The surface this binder covers on its target, a Nudix hydrolase domain-containing protein from the Patescibacteria group, is made of two helical stretches, the loop that follows them, and a turn near the N-terminus. It offers a hydrophobic patch bordered by polar and charged side chains.

The target sequence is: MSKFQKIESIGIVLLNAQNKVLVVFKKMTRVWEYPQGTREVNEDPLETLKREVAEETNIKNFRLVKDFCKKTYYRFSRDKELFDKTVTYFLGMTNEEVKLSEEHEQYRWCSFEEANRLFRHENHKKVLEAVVKRLGQPLIYLD

The binder is an antibody Fv, with its heavy chain (HC) and light chain (LC) each numbered sequentially, and it starts as: VH: QVQLVQSGAEVKKPGSSVKVSCKVSGGSIKDHFYNWVRQAPGQGLEWMGRIFPLFKLANYAQKFQGRVTITADESTSTAYMELSSLRSEDTAVYYCARVEFEQNKLIWGQGTMVTVSS VL: DIQMTQSPSSLSASVGDRVTITCQASQDIGNSVNWYQHKPGKAPNLLISDASSLQTGVPSRFSGSGSGTHFTFTISSLQPEDIATYYCQHNFFPFIFTFGQGTKLEIK

The predicted pose of the binder on its target:
């Protein structure tokens, strides 16, 4: 039995002014998911988040909601290697437009029902439910 | 246009329960909060609780904890508020309301008068 | 939660009078205040959103102002049909709202 390699990723649930959730389509895996990316060496979670959001969506400005952090865990194999992946999700608000690369990724601003329907992975649905629970409480932003 | 249509007026005895319905037309029931608010004669508006039907997440005002149950039936697009152990002080008009996100305003049902009398 | 405190709780004025109602939030909420008119037997009616934005079809005698924690609602020239209870309501959080205690307005 091979040892599982650890991957730490940072993701975000982004809402716009119409309270729609941003979902992105990953061409390689053919699934809809939240924007996320792997931490680089010496990055803190906020640095990773800003870099990944900008890379995937060209969104530069967003406000993070205080006291929201949802971790998910799953395992997968790739090229005969085993991985143990953790994704830590934050919640943020933006009024910027998405300017996805014309090349490969798709995006949608979805209602919660649409997003829940599009997600195949139960972890993404659980994150969405956690977001709705958080939205039912007073929001305080970091900054 | 989304509309909220409530069930008719009810007269109840003290100690009984009432279940008020709120039927949603012109949109999905699932991904909005449905709030219940009441007004007793001569009193202000009083928030009772809410539900988010997609995840069946209900929250209640502390005053009503243990006496109120808020539910939703997605197949009939109807939200419900049930208030138990009724007292004369529960005589009020009961409203359902939901937030319309684009205009940041409430869409209200027409109200349901509940009278509690011996 | 954010508490909204209205003043006065009741008010009596004559037709043509200028009426002012105030609302105080327990924390800074920017301009996230709505003003509602509520007449018995009817659903509450939104008059002013975002502290100062007059809703379509609402007479221009109604106005609102303020930001942060202190907000005012004004009827410049009171009319007989303005008999109602008036509420401030915060909507600083997209899924939560709280009403003030209400101000019952009567005509002398």
């Amino acid at each position: 039995m091979s040892k599982f390699q650890k991957i730490e990723s940072i993701g975000i649930v982004l809402l716009n002014a119409q309270n729609k959730v941003l979902v992105v389509f990953k061409k390689m895996t053919r699934v809809w998911e939240y924007p996320q990316g792997t931490r680089e060496v010496n990055e803190d979670p906020l640095e990773t988040l800003k870099r990944e959001v900008a890379e995937e969506t060209n969104i530069k400005n967003f406000r993070l909601v205080k006291d929201f952090c949802k971790k998910t865990y799953y395992r997968f194999s790739r090229d005969k290697e085993l991985f143990d992946k953790t994704v830590t999700y934050f919640l943020g608000m933006t009024n910027e437009e998405v300017k996805l690369s014309e090349e490969h990724e798709q995006y949608r601003w979805c209602s919660f029902e649409e997003a829940n329907r599009l997600f195949r992975h139960e972890n993404h649905k659980k994150v969405l439910e956690a977001v709705v629970k958080r939205l039912g409480q007073p929001l305080i932003y970091l900054d | 246009q989304v509309q909220l249509v409530q069930s008719g007026a009810e007269v109840k005895k003290p100690g009984s329960s009432v279940k008020v319905s709120c039927k949603v037309s012109g949109g999905s029931i699932k991904d909005h909060f449905y709030n219940w608010v009441r007004q007793a004669p001569g009193q202000g508006l009083e928030w009772m609780g809410r539900i988010f039907p997609l995840f069946k997440l209900a929250n209640y005002a502390q005053k009503f904890q243990g006496r109120v149950t808020i539910t939703a039936d997605e197949s009939t697009s109807t939200a419900y508020m049930e208030l138990s152990s009724l007292r004369s002080e529960d005589t009020a008009v009961y409203y359902c309301a939901r937030v319309e996100f684009e205009q940041n305003k409430l869409i209200w049902g027409q109200g349901t008068m509940v009278t509690v009398s011996s | 939660d954010i508490q909204m405190t209205q003043s006065p709780s009741s008010l009596s004025a004559s037709v043509g009078d200028r009426v002012t109602i105030t609302c105080q939030a327990s924390q800074d909420i920017g301009n996230s205040v709505n003003w509602y008119q509520h007449k018995p037997g009817k659903a509450p009616n939104l008059l002013i959103s975002d502290a100062s934005s007059l809703q379509t079809g609402v007479p221009s005698r109604f106005s609102g102002s303020g930001s942060g924690t202190h907000f005012t609602f004004t009827i410049s020239s009171l009319q007989p049909e303005d008999i109602a209870t008036y509420y401030c309501q915060h909507n600083f959080f997209p899924f939560i709202f709280t009403f003030g205690q209400g101000t019952k307005l009567e005509i002398k």

All structures and outcomes here are computed rather than measured, with the effect of each swap inferred from how a prediction rates the interface. Residues without an HC or LC label belong to the target.

In the starting model, HC F33, HC F52, HC L54, HC F55 and HC L57 cover the helical face around F112 and V132. HC K30 forms a salt bridge with E113. LC P94, LC F95 and LC I96 lie over the end of the later helix and its loop, from L135 to L139, while CDR-H3 reaches the turn at Q18 and N19.

The first variant, HC L57I, is predicted to be helpful. This CDR-H2 residue rests against V132 and K133 both before and after the swap. Isoleucine is the same size as leucine but branches closer to the backbone, which may fit the helix better or steady the binder's loop. Elsewhere, HC S28 loses a hydrogen bond to E113 and LC F95 loses contact with F112, so the contacts alone do not explain the gain. This variant becomes the running best.

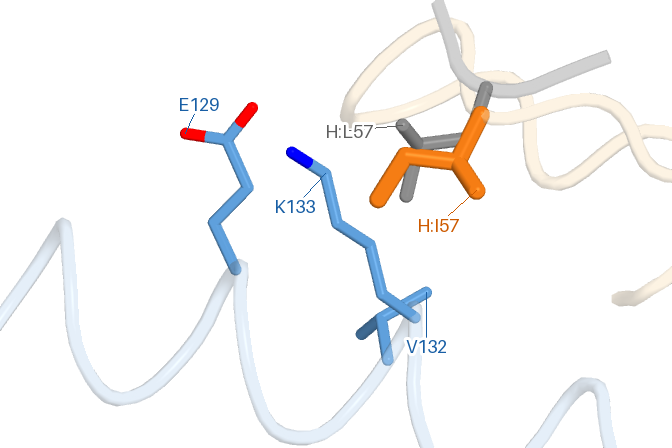
HC L57I beside target E129, V132 and K133, with the old side chain in gray, the new one in orange and the target's residues in blue. Only one of the repeated predictions is pictured each time, with dashes for its possible hydrogen bonds; the text counts only contacts that most of the models share.

HC F55L is predicted to destabilize the complex severely. In the running best, this CDR-H2 phenylalanine spans N116, L128, E129 and V132, touching both helical stretches. With leucine, the binder has no reliable placement, so there are no new contacts to read. Hydrophobicity alone seems insufficient here, and the broad, flat ring probably matters. The phenylalanine stays.

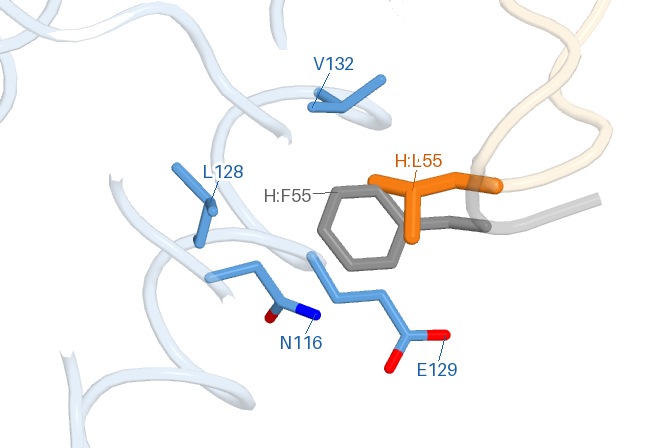
HC F55L with target N116, L128, E129 and V132.

With HC F55H, the design is expected to be a much weaker binder. Again, the arrangement against N116, L128, E129 and V132 gives way to an uncertain model. Histidine is flat and aromatic, but smaller and more polar than phenylalanine. Taken together, the two rejected swaps suggest that this site needs a ring that is both large and nonpolar.

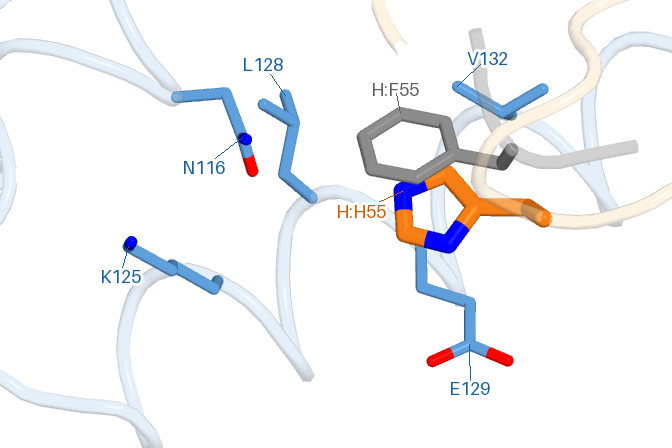
HC F55H with target N116, K125, L128, E129 and V132.

LC G30R, in CDR-L1, is predicted to be advantageous. The glycine has no consistent contact with the target, whereas the arginine comes near R63. Two positive charges would ordinarily repel, so this pairing does not account for the result. One possibility is that replacing a flexible glycine restrains the loop. The swap joins the running best.

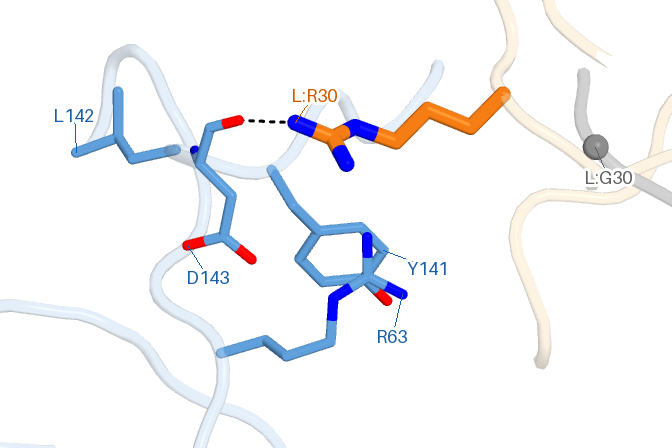
LC G30R with target R63, Y141, L142 and D143.

The paired swap HC N104Q + LC N91L is predicted to stabilize the complex greatly. Neither position, in CDR-H3 and CDR-L3 respectively, touches the target consistently before or after. One swap lengthens an amide side chain, and the other replaces an amide with a hydrophobic group of similar size. They may help shape the binding loops from within, but the contacts give no explanation: the only change is that HC N59 no longer lies against G136. Both swaps are carried forward, and neither can be credited alone.

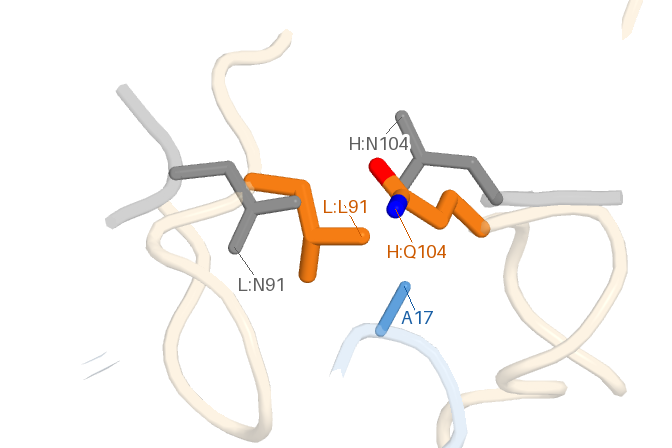
HC N104Q + LC N91L with target A17.

HC A58T is predicted to be helpful. Neither alanine nor threonine engages the target at this CDR-H2 position, although HC S28 regains its hydrogen bond to E113. The branched threonine may firm up the backbone next to HC I57, which would make the benefit indirect. The running best now includes it.

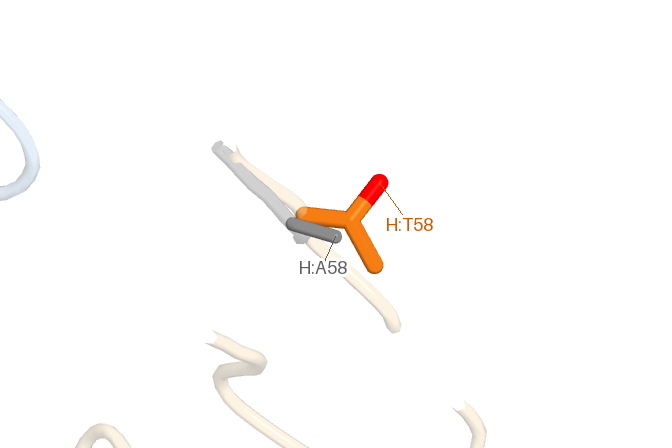
HC A58T, with no target residue near enough to be drawn.

Combining HC F55L + LC F95R is predicted to be highly damaging. The variant removes the heavy-chain ring that spans the helices and also puts a charge where a CDR-L3 ring meets L135. No dependable bound arrangement emerges. Since HC F55L is already very harmful alone in an earlier background, this result says little about the arginine itself. Neither swap is kept.

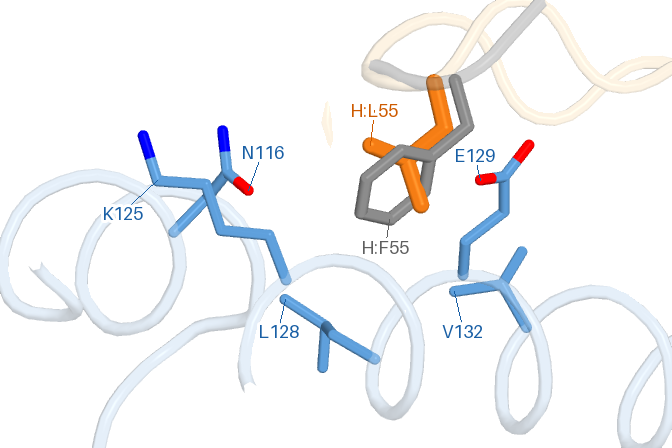
The HC F55L swap of this pair, with target N116, K125, L128, E129 and V132.

HC R50S is expected to give a much weaker binder. The arginine, in CDR-H2, hydrogen bonds to the backbone of G136, while the short serine makes no lasting contact. Backbone carbonyls at the end of a helix often lack partners, so a long, positive donor plausibly suits this spot. Hydrogen bonds from HC S28 to E113 and from HC D31 to the F112 backbone also disappear. New contacts of HC F33 with L135, HC N59 with G136 and LC F93 with N16 apparently do not compensate, and the arginine is retained.

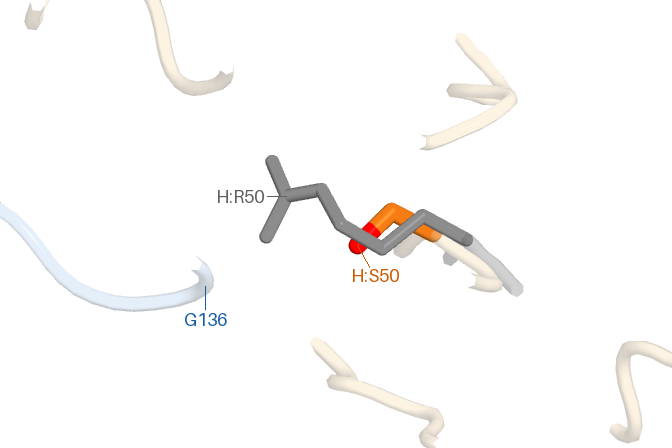
HC R50S with target G136.

LC F93Y is predicted to be harmless, leaving the design about level with the running best. Either ring at this CDR-L3 position sits against A17, N19 and M93. Tyrosine adds hydrogen bonds to the backbone of N16 and N19, and LC F95 picks up a contact with N19. Extra hydrogen bonds need not bring a net gain, perhaps because the groups involved must give up water to form them. The running best keeps phenylalanine.

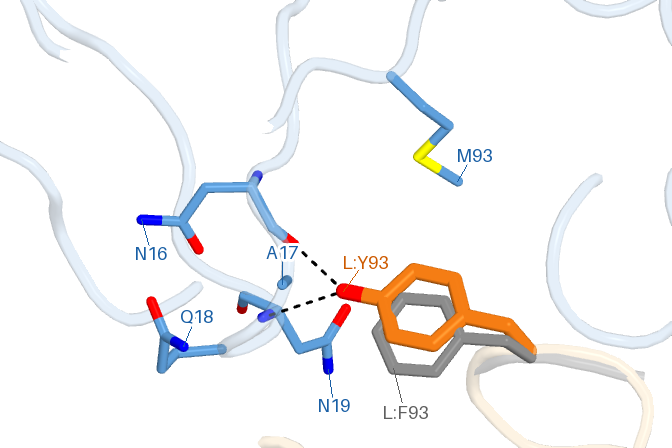
LC F93Y with target N16, A17, Q18, N19 and M93.

LC F95T is predicted to destabilize the complex markedly. Phenylalanine presses against L135, whereas threonine hydrogen bonds to that residue's backbone. Although HC F33 now reaches L135 too, a small polar side chain appears to be a poor exchange for the ring's nonpolar surface. The swap is dropped.

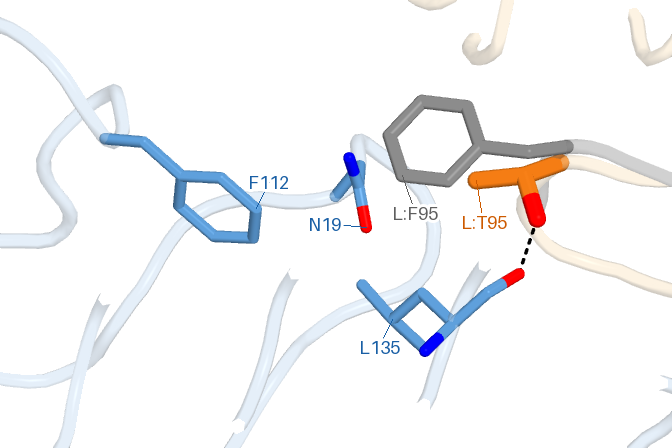
LC F95T with target N19, F112 and L135.

In CDR-H3, HC E102I is predicted to be very harmful. The glutamate only grazes Q18, and isoleucine has no regular partner on the target. So slight a contact hardly explains so large a loss. Glutamate may support the loop's shape or suit a position open to water, and it stays in place.

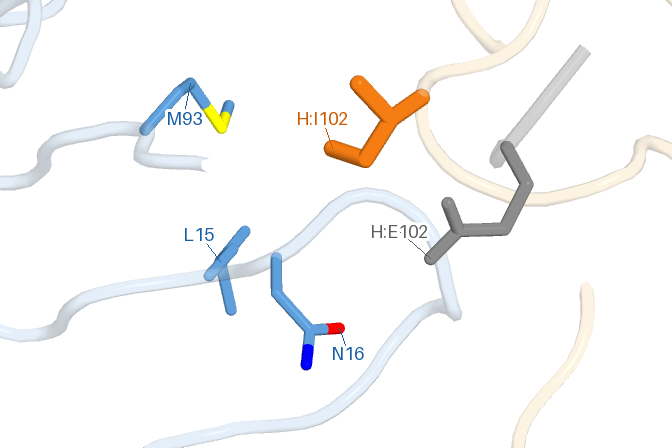
HC E102I with target L15, N16 and M93, the old binder laid onto the new pose.

The HC D31N variant is expected to be a far weaker binder. This CDR-H1 aspartate nestles against F112 and E113 and hydrogen bonds to their backbone, despite the nearby negative charge of E113. Asparagine removes that repulsion and keeps the hydrogen bonds, but loses the close packing. Elsewhere, LC I96 leaves P138 and HC E102 settles against Q18. Because F112 and E113 begin a helix, where free backbone NH groups favor a negative partner, the charge may be worth more than the repulsion costs. Aspartate is kept.

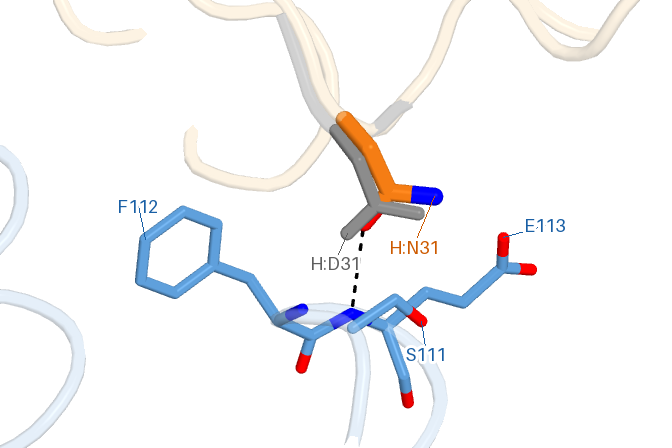
HC D31N with target S111, F112 and E113.

Together, HC I57M + HC E102D are predicted to be strongly damaging. Methionine still meets V132 and K133, the shorter aspartate gives up the faint contact with Q18, and HC F55 loses touch with N116. A more flexible side chain on the helix or a shorter reach in CDR-H3 could be responsible, but this variant cannot separate them. Both swaps are set aside.

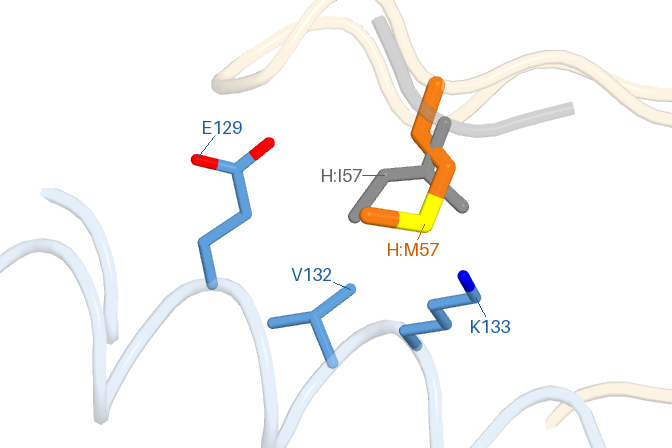
The HC I57M swap of this pair, with target E129, V132 and K133.

HC I57W is predicted to be harmful. Isoleucine touches both V132 and K133, while tryptophan keeps only K133. The bulky indole probably cannot settle as closely onto the helix, so a larger side chain ends up missing part of the hydrophobic patch. The running best is unchanged.

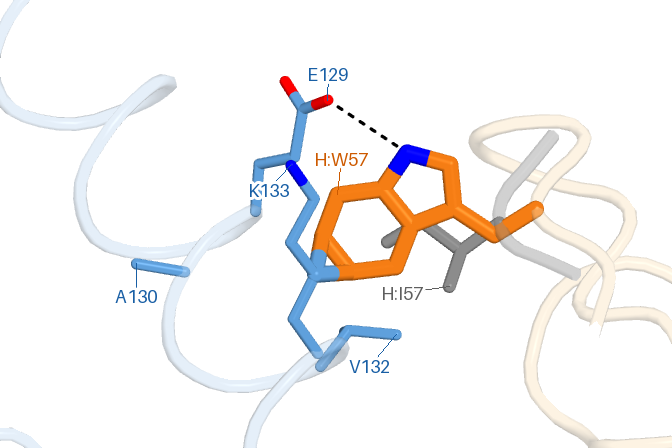
HC I57W with target E129, A130, V132 and K133.

LC F95L is predicted to destabilize the complex substantially. Leucine preserves the contact with L135 and adds one with N19, and LC I2 reaches P138, but neighboring LC P94 comes away from L135. With both threonine and leucine faring poorly, the likely need is for an aromatic ring that covers L135 and helps position CDR-L3. This swap is not carried forward.

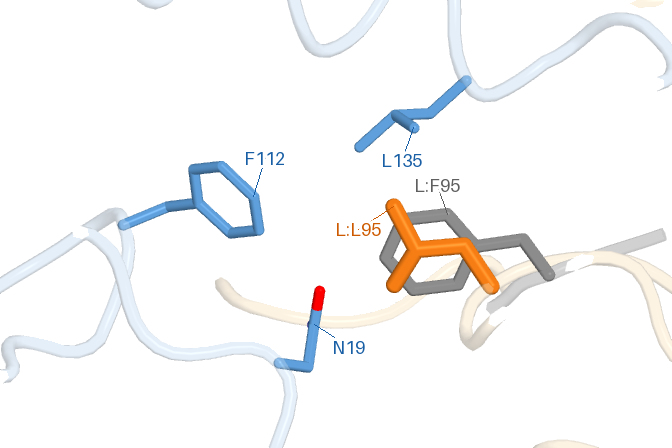
LC F95L with target N19, F112 and L135.

The best design overall carries HC L57I + HC A58T + HC N104Q + LC G30R + LC N91L, and it is expected to be a much stronger binder than the start, with a confidently modelled interface.

Its sequence is: VH: QVQLVQSGAEVKKPGSSVKVSCKVSGGSIKDHFYNWVRQAPGQGLEWMGRIFPLFKITNYAQKFQGRVTITADESTSTAYMELSSLRSEDTAVYYCARVEFEQQKLIWGQGTMVTVSS VL: DIQMTQSPSSLSASVGDRVTITCQASQDIRNSVNWYQHKPGKAPNLLISDASSLQTGVPSRFSGSGSGTHFTFTISSLQPEDIATYYCQHLFFPFIFTFGQGTKLEIK

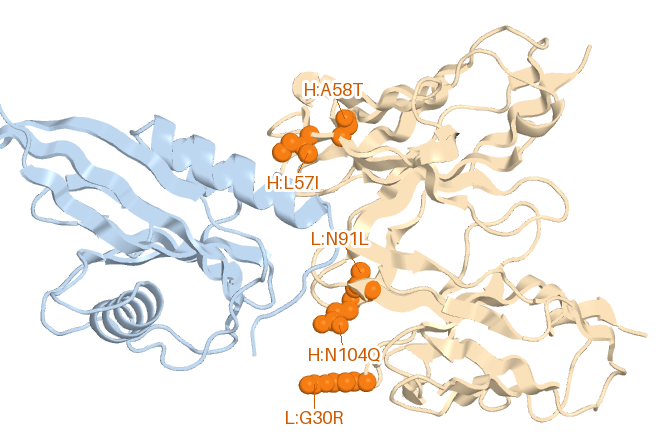
The whole final complex, with the target in pale blue, the binder in pale orange and the side chains that differ from the start as orange spheres.

Against this target, the predictions favor closely fitted hydrophobic side chains on the helices: phenylalanine at HC 55 across N116, L128, E129 and V132, a compact isoleucine at HC 57 against V132 and K133, and phenylalanine at LC 95 on L135. Around them they favor two charged partners for the target's backbone, aspartate at HC 31 by F112 and E113 and arginine at HC 50 by G136. LC 93 accepts phenylalanine or tyrosine. Residues with little direct contact also count, and the predictions prefer HC E102, HC T58, LC R30 and the pair HC Q104 and LC L91. They argue against shrinking the rings at HC 55 and LC 95 or making those positions polar, placing tryptophan at HC 57, and trading away the charged residues at HC 31, HC 50 and HC 102.